The target is an ArnR1-like winged helix-turn-helix domain-containing protein from Candidatus Bathyarchaeota archaeon.

Target sequence: MLKRYIKEIYPRAYMNKVKDNPLKIKMKLENICVAHSFFILSALKLNSNPLSIPEIAREISRLTMGKITLQDQQARGPTQTLAKRGLLREIPTYYGSRKITKYVITPLGLRYLDALERFLEALKD

Starting nanobody, numbered sequentially along the chain: EVQLQASGGGLVQAGGSLRLSCAASRSLSDFFRLGWYRQAPGKQRELVASIWDGEDIVYPDSVKGRFAISRDNAENTVYLQMNSLKPEDTAVYYCNTMDEKGNNFWGQGTQVTVSS

Every structure and effect on binding described here was computed, and none was measured in an experiment.

## Mutant 1: positions 56 and 100

The binder's aspartate 56 was changed to valine, and glutamate 100 to glutamine. Asp56, in CDR2, had rested against target Pro107 and formed a salt bridge with Arg111, while Glu100, in CDR3, had only grazed target Ile91. The prediction was that adding these changes should make binding tighter.

The binder shifted its pose. Val56 lay against target Pro107, Leu110 and Arg111, and Gln100 hydrogen-bonded to target Arg89, which lost its salt bridge to binder Asp53. Valine plausibly suited the nonpolar patch, though neither change was tested alone. This mutant became the parent, the design on which further changes were made.

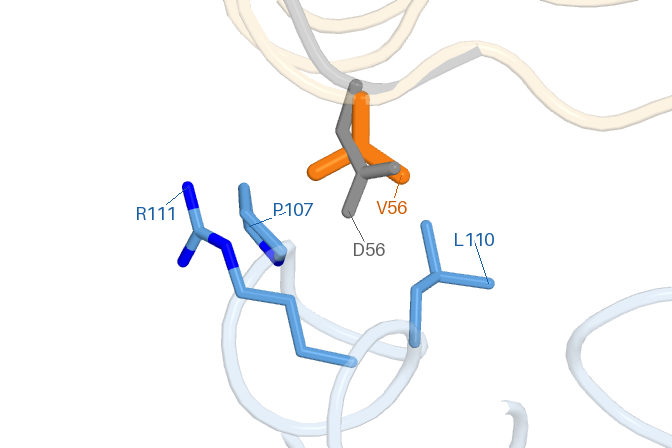
Aspartate 56 (gray) to valine (orange) beside target Pro107, Leu110 and Arg111 (blue), with the old binder laid onto the new pose. These views use one predicted model apiece and draw its polar contacts as dashes; the description keeps to bonds found in a majority of the models.

## Mutant 2: positions 32 and 55

The parent's phenylalanine 32 was changed to histidine, and glutamate 55 to serine. Phe32, in CDR1, had touched target Arg89, Val104 and Pro107, and Glu55, in CDR2, had formed a salt bridge with target Arg111. There was reason to expect neither stronger nor weaker binding.

His32 kept contact with target Val104 and hydrogen-bonded to the Ile105 backbone, while Ser55 hardly reached the target. The new bond may have offset the lost salt bridge. The parent was kept.

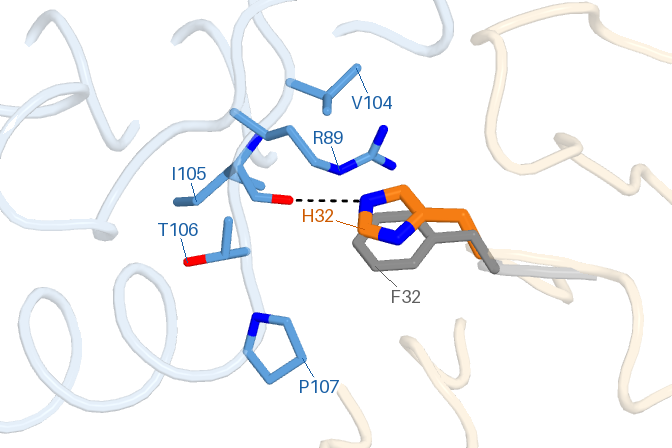
Phenylalanine 32 to histidine, with target Arg89 and Val104 through Pro107.

## Mutant 3: positions 32 and 102

Binder phenylalanine 32 was changed to lysine, and glycine 102 to isoleucine. Phe32 had lain against target Arg89, Val104 and Pro107, and Gly102, in CDR3, had brushed target Pro50 and Ile91. In the model, the pair appeared to disfavor binding strongly.

No reliable complex emerged, so contacts could not explain the loss. Lysine may have been repelled by Arg89, or isoleucine may have lacked room.

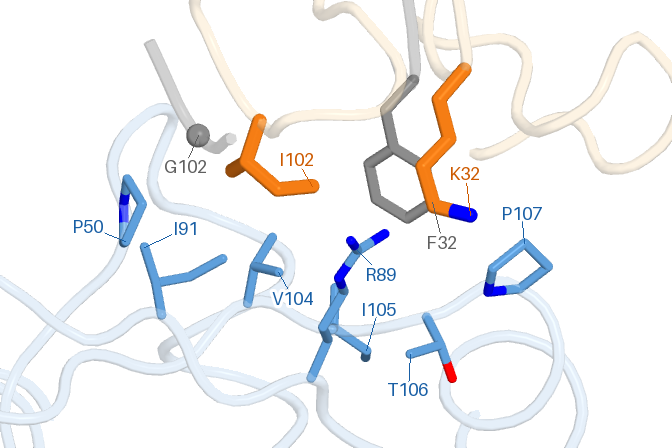
Phenylalanine 32 to lysine and glycine 102 to isoleucine, near target Pro50, Arg89, Ile91 and Val104.

## Mutant 4: position 104

In the binder's CDR3, asparagine 104 was changed to arginine. Asn104 had hydrogen-bonded to target Asn49 and the backbone of Ser48, both in a loop. The predicted effect on binding was severely detrimental.

Arg104 still bonded to Asn49 but lost the bond to Ser48. A short amide probably fitted this loop better than a long, charged side chain.

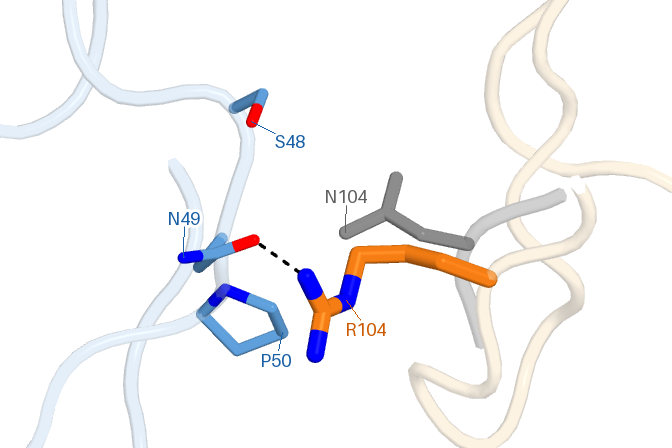
Asparagine 104 to arginine, with target Ser48, Asn49 and Pro50.

## Mutant 5: position 104

The parent's asparagine 104, partner of target Ser48 and Asn49, was next changed to lysine. Predicted binding after this change was far weaker.

The binder could not be placed with confidence. Lysine's side chain donates hydrogen bonds but cannot accept them, and it may also have been too long.

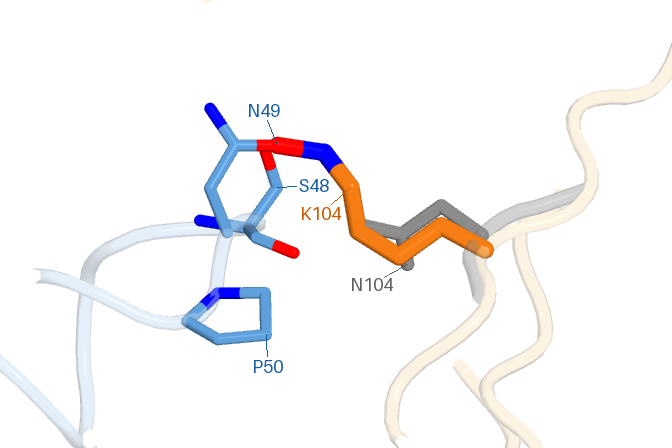
Asparagine 104 to lysine, with target Ser48, Asn49 and Pro50.

## Mutant 6: position 104

Binder asparagine 104 was changed to aspartate, putting a similarly sized acid where the amide had met target Ser48 and Asn49. By the calculation, this should make binding much weaker.

No dependable pose was found. Size alone was apparently not enough, and the loop may require a neutral hydrogen-bond donor.

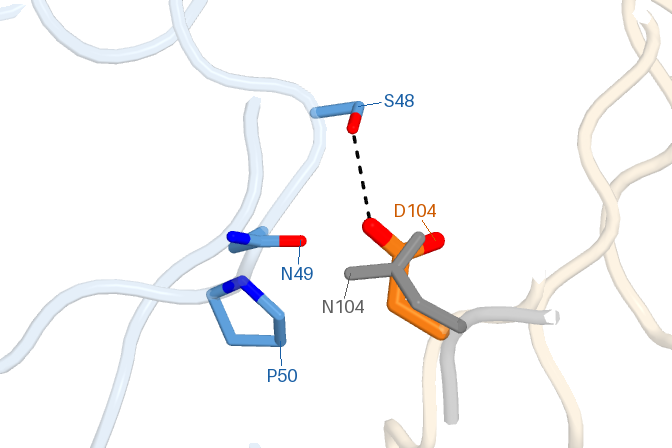
Asparagine 104 to aspartate, with target Ser48, Asn49 and Pro50.

## Mutant 7: positions 33 and 55

The binder's arginine 33 was changed to histidine, and glutamate 55 to aspartate. Arg33, in CDR1, had pressed against target Ser48 and hydrogen-bonded to its backbone, while Glu55 had paired with target Arg111. There was reason to expect far weaker binding.

The new contacts were uncertain. Both replacements were shorter and may have failed to reach their partners.

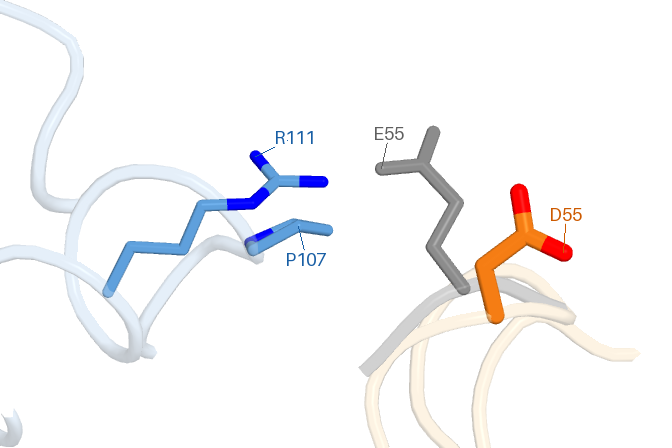
Glutamate 55 to aspartate near target Pro107 and Arg111, with the mutant laid onto the parent's pose.

## Mutant 8: positions 33 and 55

Binder arginine 33 was changed to proline, and glutamate 55 to tyrosine. The old residues had engaged target Ser48 and Arg111, respectively. Together, the changes appeared to disfavor modelled binding heavily.

No trustworthy pose was available to show why. Proline could not donate arginine's hydrogen bond and might have distorted CDR1, while tyrosine lacked the charge for a salt bridge.

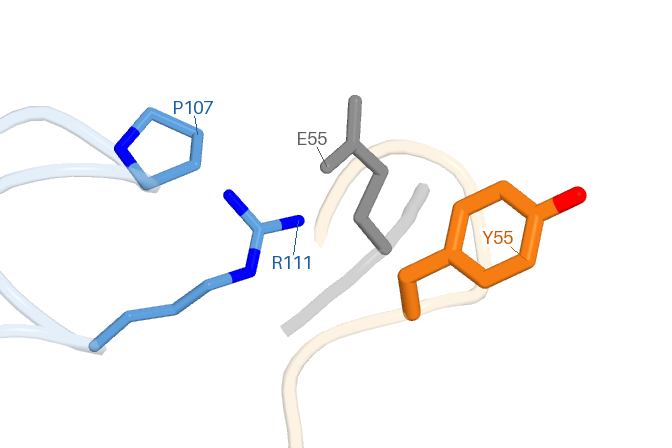
Glutamate 55 to tyrosine near target Pro107 and Arg111, with the mutant laid onto the parent's pose.

## Mutant 9: position 33

Binder arginine 33, which had bonded to the backbone of target Ser48, was changed to serine. The computed effect on binding was highly detrimental.

The pose was again unresolved, and serine was probably too short to reach Ser48. This single change suggested that losing Arg33 could also have accounted for the previous two results.

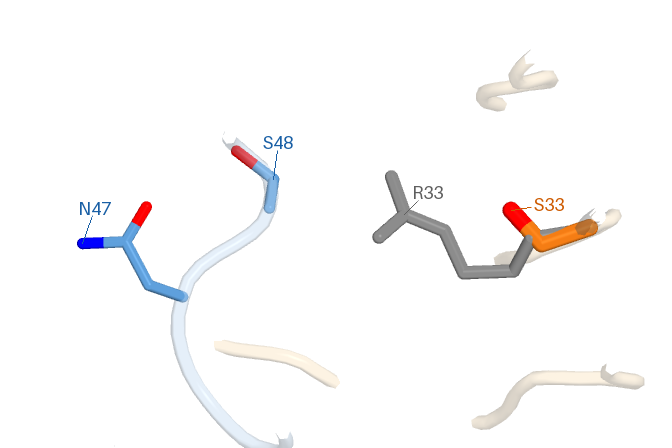
Arginine 33 to serine near target Asn47 and Ser48, with the mutant laid onto the parent's pose.

## Mutant 10: position 32

With mutant 1 still the parent, phenylalanine 32 was changed to tyrosine. The old ring had contacted target Arg89, Val104 and Pro107. Binding after this change was predicted to be stronger.

Tyr32 stayed against Val104, gave up the other contacts and hydrogen-bonded to the backbone of target Ile105. The gain likely came from adding a polar group while keeping an aromatic ring. Histidine had bonded similarly, but the accompanying change at position 55 may have masked any benefit. This mutant became the parent.

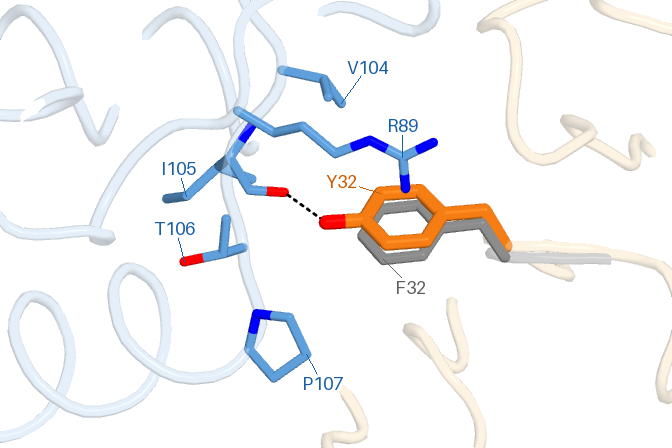
Phenylalanine 32 to tyrosine, with target Arg89 and Val104 through Pro107.

## Mutant 11: positions 32 and 33

The new parent's tyrosine 32 was changed to tryptophan, and arginine 33 to lysine. They had bonded to the target backbone at Ile105 and Ser48, respectively. The model indicated that these changes should make binding far weaker.

Trp32 spread over target Arg89, Val104, Thr106 and Pro107 but lacked the Ile105 bond. Lys33 kept the Ser48 bond without the packing, and binder Trp52 lost touch with target Val104. A broader ring apparently could not make up for these losses, though neither change could be blamed alone.

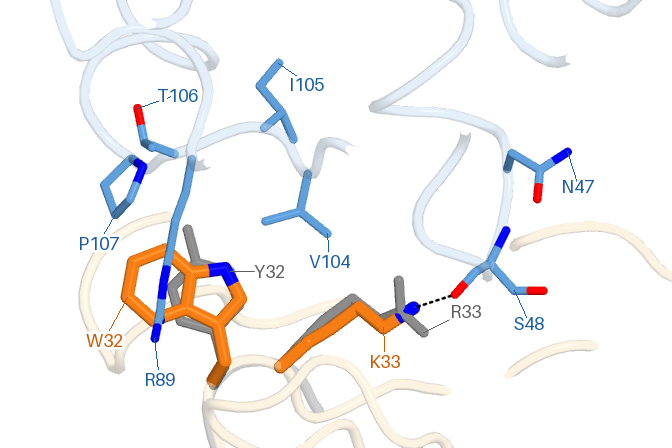
Tyrosine 32 to tryptophan and arginine 33 to lysine, near target Ser48, Arg89 and Val104 through Pro107.

## Mutant 12: positions 32, 102 and 104

Binder tyrosine 32 was changed to valine, glycine 102 to alanine, and asparagine 104 to leucine. Tyr32 had engaged target Val104 and Ile105, Gly102 had skimmed target Pro50 and Ile91, and Asn104 had bonded to target Ser48 and Asn49. There was reason to expect much weaker binding.

The model offered no convincing arrangement. Valine and leucine cannot form side-chain hydrogen bonds, so two polar anchors were probably lost together.

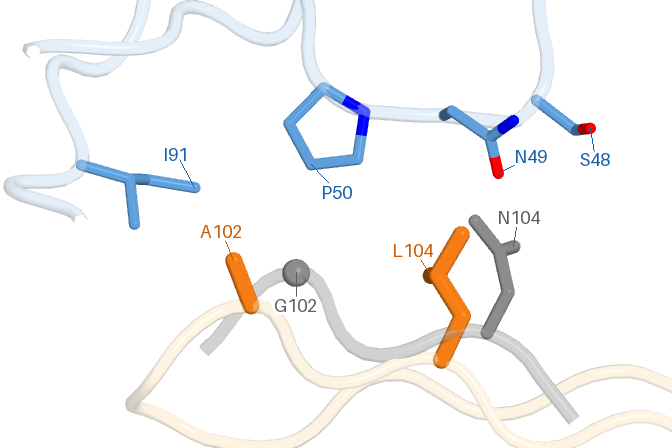
Asparagine 104 to leucine and glycine 102 to alanine, with target Ser48, Asn49, Pro50 and Ile91.

## Mutant 13: positions 53 and 55

In the binder's CDR2, aspartate 53 was changed to methionine, and glutamate 55 to glutamine. Both had touched target Pro107, and Glu55 had formed a salt bridge with target Arg111. Taken together, the changes appeared to disfavor predicted binding.

Met53 remained against Pro107, Gln55 hydrogen-bonded to Arg111, and binder Tyr32 gained contact with target Arg89. Removing two negative charges near the target's arginines may have reduced electrostatic attraction.

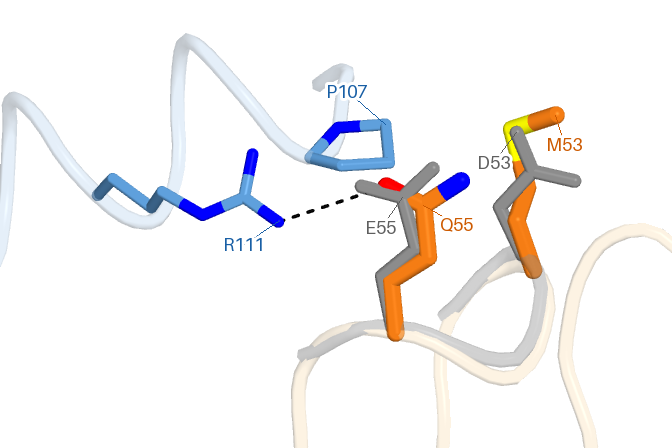
Glutamate 55 to glutamine and aspartate 53 to methionine, with target Pro107 and Arg111.

## Mutant 14: positions 32 and 104

Binder tyrosine 32 was changed to arginine, and asparagine 104 to threonine. The former had met target Val104 and Ile105, the latter target Ser48 and Asn49. The modelled effect on binding was sharply detrimental.

Arg32 kept the Ile105 bond but brought positive charge close to target Arg89, and Thr104 held Asn49 without Ser48. Binder Glu55 and Val56 lost contact with target Arg111, as did Trp52 with target Val104. Repulsion and the missing backbone bond may both have contributed.

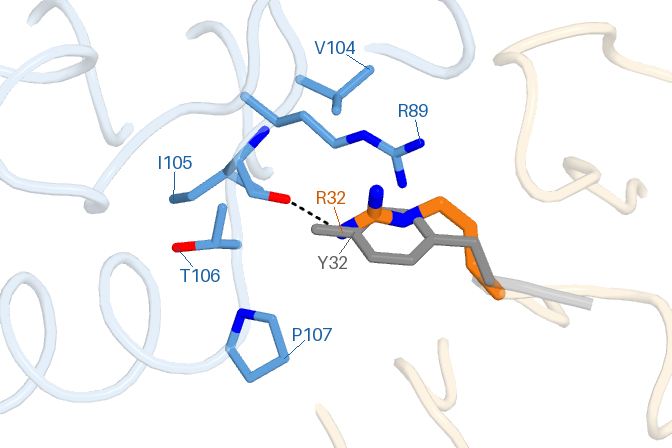
Tyrosine 32 to arginine, with target Arg89 and Val104 through Pro107.

## Mutant 15: positions 56 and 58

In CDR2, valine 56 was changed to tyrosine, and valine 58 to glycine. Val56 had covered target Pro107, Leu110 and Arg111, and Val58 had touched target Lys45 and Leu110. Computed binding after these changes was about the same.

Tyr56 kept valine's contacts and added a hydrogen bond to target Asp114. Gly58 made no lasting contact, and binder Trp52 parted from target Val104. Gains and losses may have cancelled, and mutant 10 remained the parent.

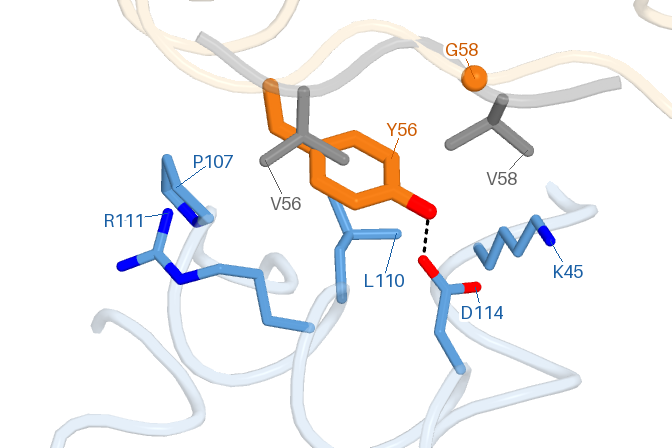
Valine 56 to tyrosine and valine 58 to glycine, with target Lys45, Pro107, Leu110, Arg111 and Asp114.

## Mutant 16: positions 52, 53 and 58

Again in CDR2, tryptophan 52 was changed to tyrosine, aspartate 53 to glutamate, and valine 58 to threonine. Trp52 had rested on target Val104, Ile105 and Leu110, Asp53 on target Pro107, and Val58 on target Lys45 and Leu110. According to the prediction, adding these changes should make binding tighter.

Tyr52 retained the Ile105 and Leu110 contacts, and Glu53 stayed on Pro107. Thr58 preserved valine's packing and added a hydrogen bond to target Lys45, which also gained contacts with binder Leu47 and the backbone of binder Tyr59. Binder Tyr32 picked up target Arg89, while Val56 lost target Arg111. Threonine, shaped like valine but carrying a hydroxyl, plausibly suited Lys45, although its contribution was not isolated. All three changes were kept.

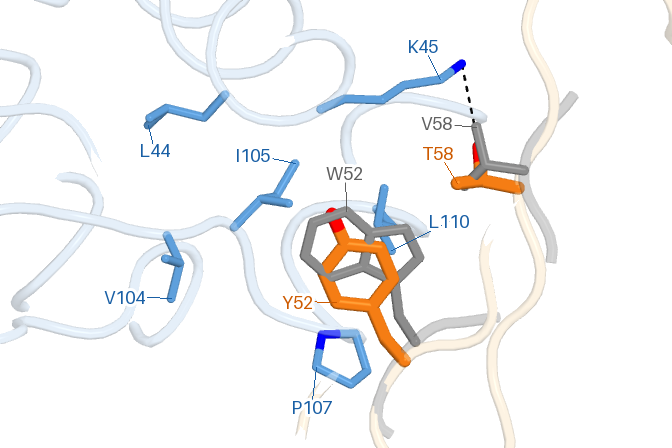
Tryptophan 52 to tyrosine and valine 58 to threonine, near target Lys45, Val104, Ile105 and Leu110.

## What the target wants from a binder

Mutant 16 was the best design overall, with predicted binding far better than at the start. It carried Tyr32, Tyr52, Glu53, Val56, Thr58 and Gln100.

Final sequence: EVQLQASGGGLVQAGGSLRLSCAASRSLSDFYRLGWYRQAPGKQRELVASIYEGEVITYPDSVKGRFAISRDNAENTVYLQMNSLKPEDTAVYYCNTMDQKGNNFWGQGTQVTVSS

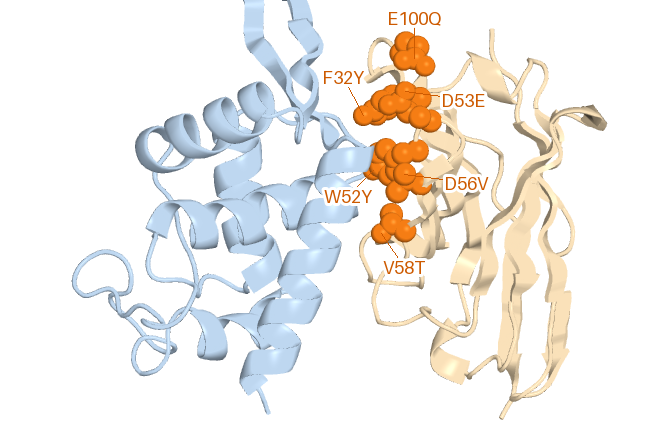
The final complex, with the target pale blue, the binder pale orange and side chains that differ from the start as orange spheres.

The predictions favored holding the target's Ser48–Asn49 loop with a long arginine at binder position 33 and a short, neutral asparagine at 104. At position 32 they favored tyrosine, whose ring met target Val104 while it hydrogen-bonded to the Ile105 backbone. This was the only gain traced to a single change.

On the less direct evidence of combined changes, they favored an aromatic residue at binder position 52 and an uncharged packing side chain at 56, facing target Ile105, Pro107 and Leu110. They also favored acids at 53 and 55, a small hydroxyl-bearing residue at 58 beside target Lys45, and an amide at 100 beside target Arg89.

The predictions argued most strongly against replacing binder Arg33 or Asn104, since every mutant that did so fared far worse. Positive charge, tryptophan or valine at position 32 also looked risky, though each was tried only alongside other changes.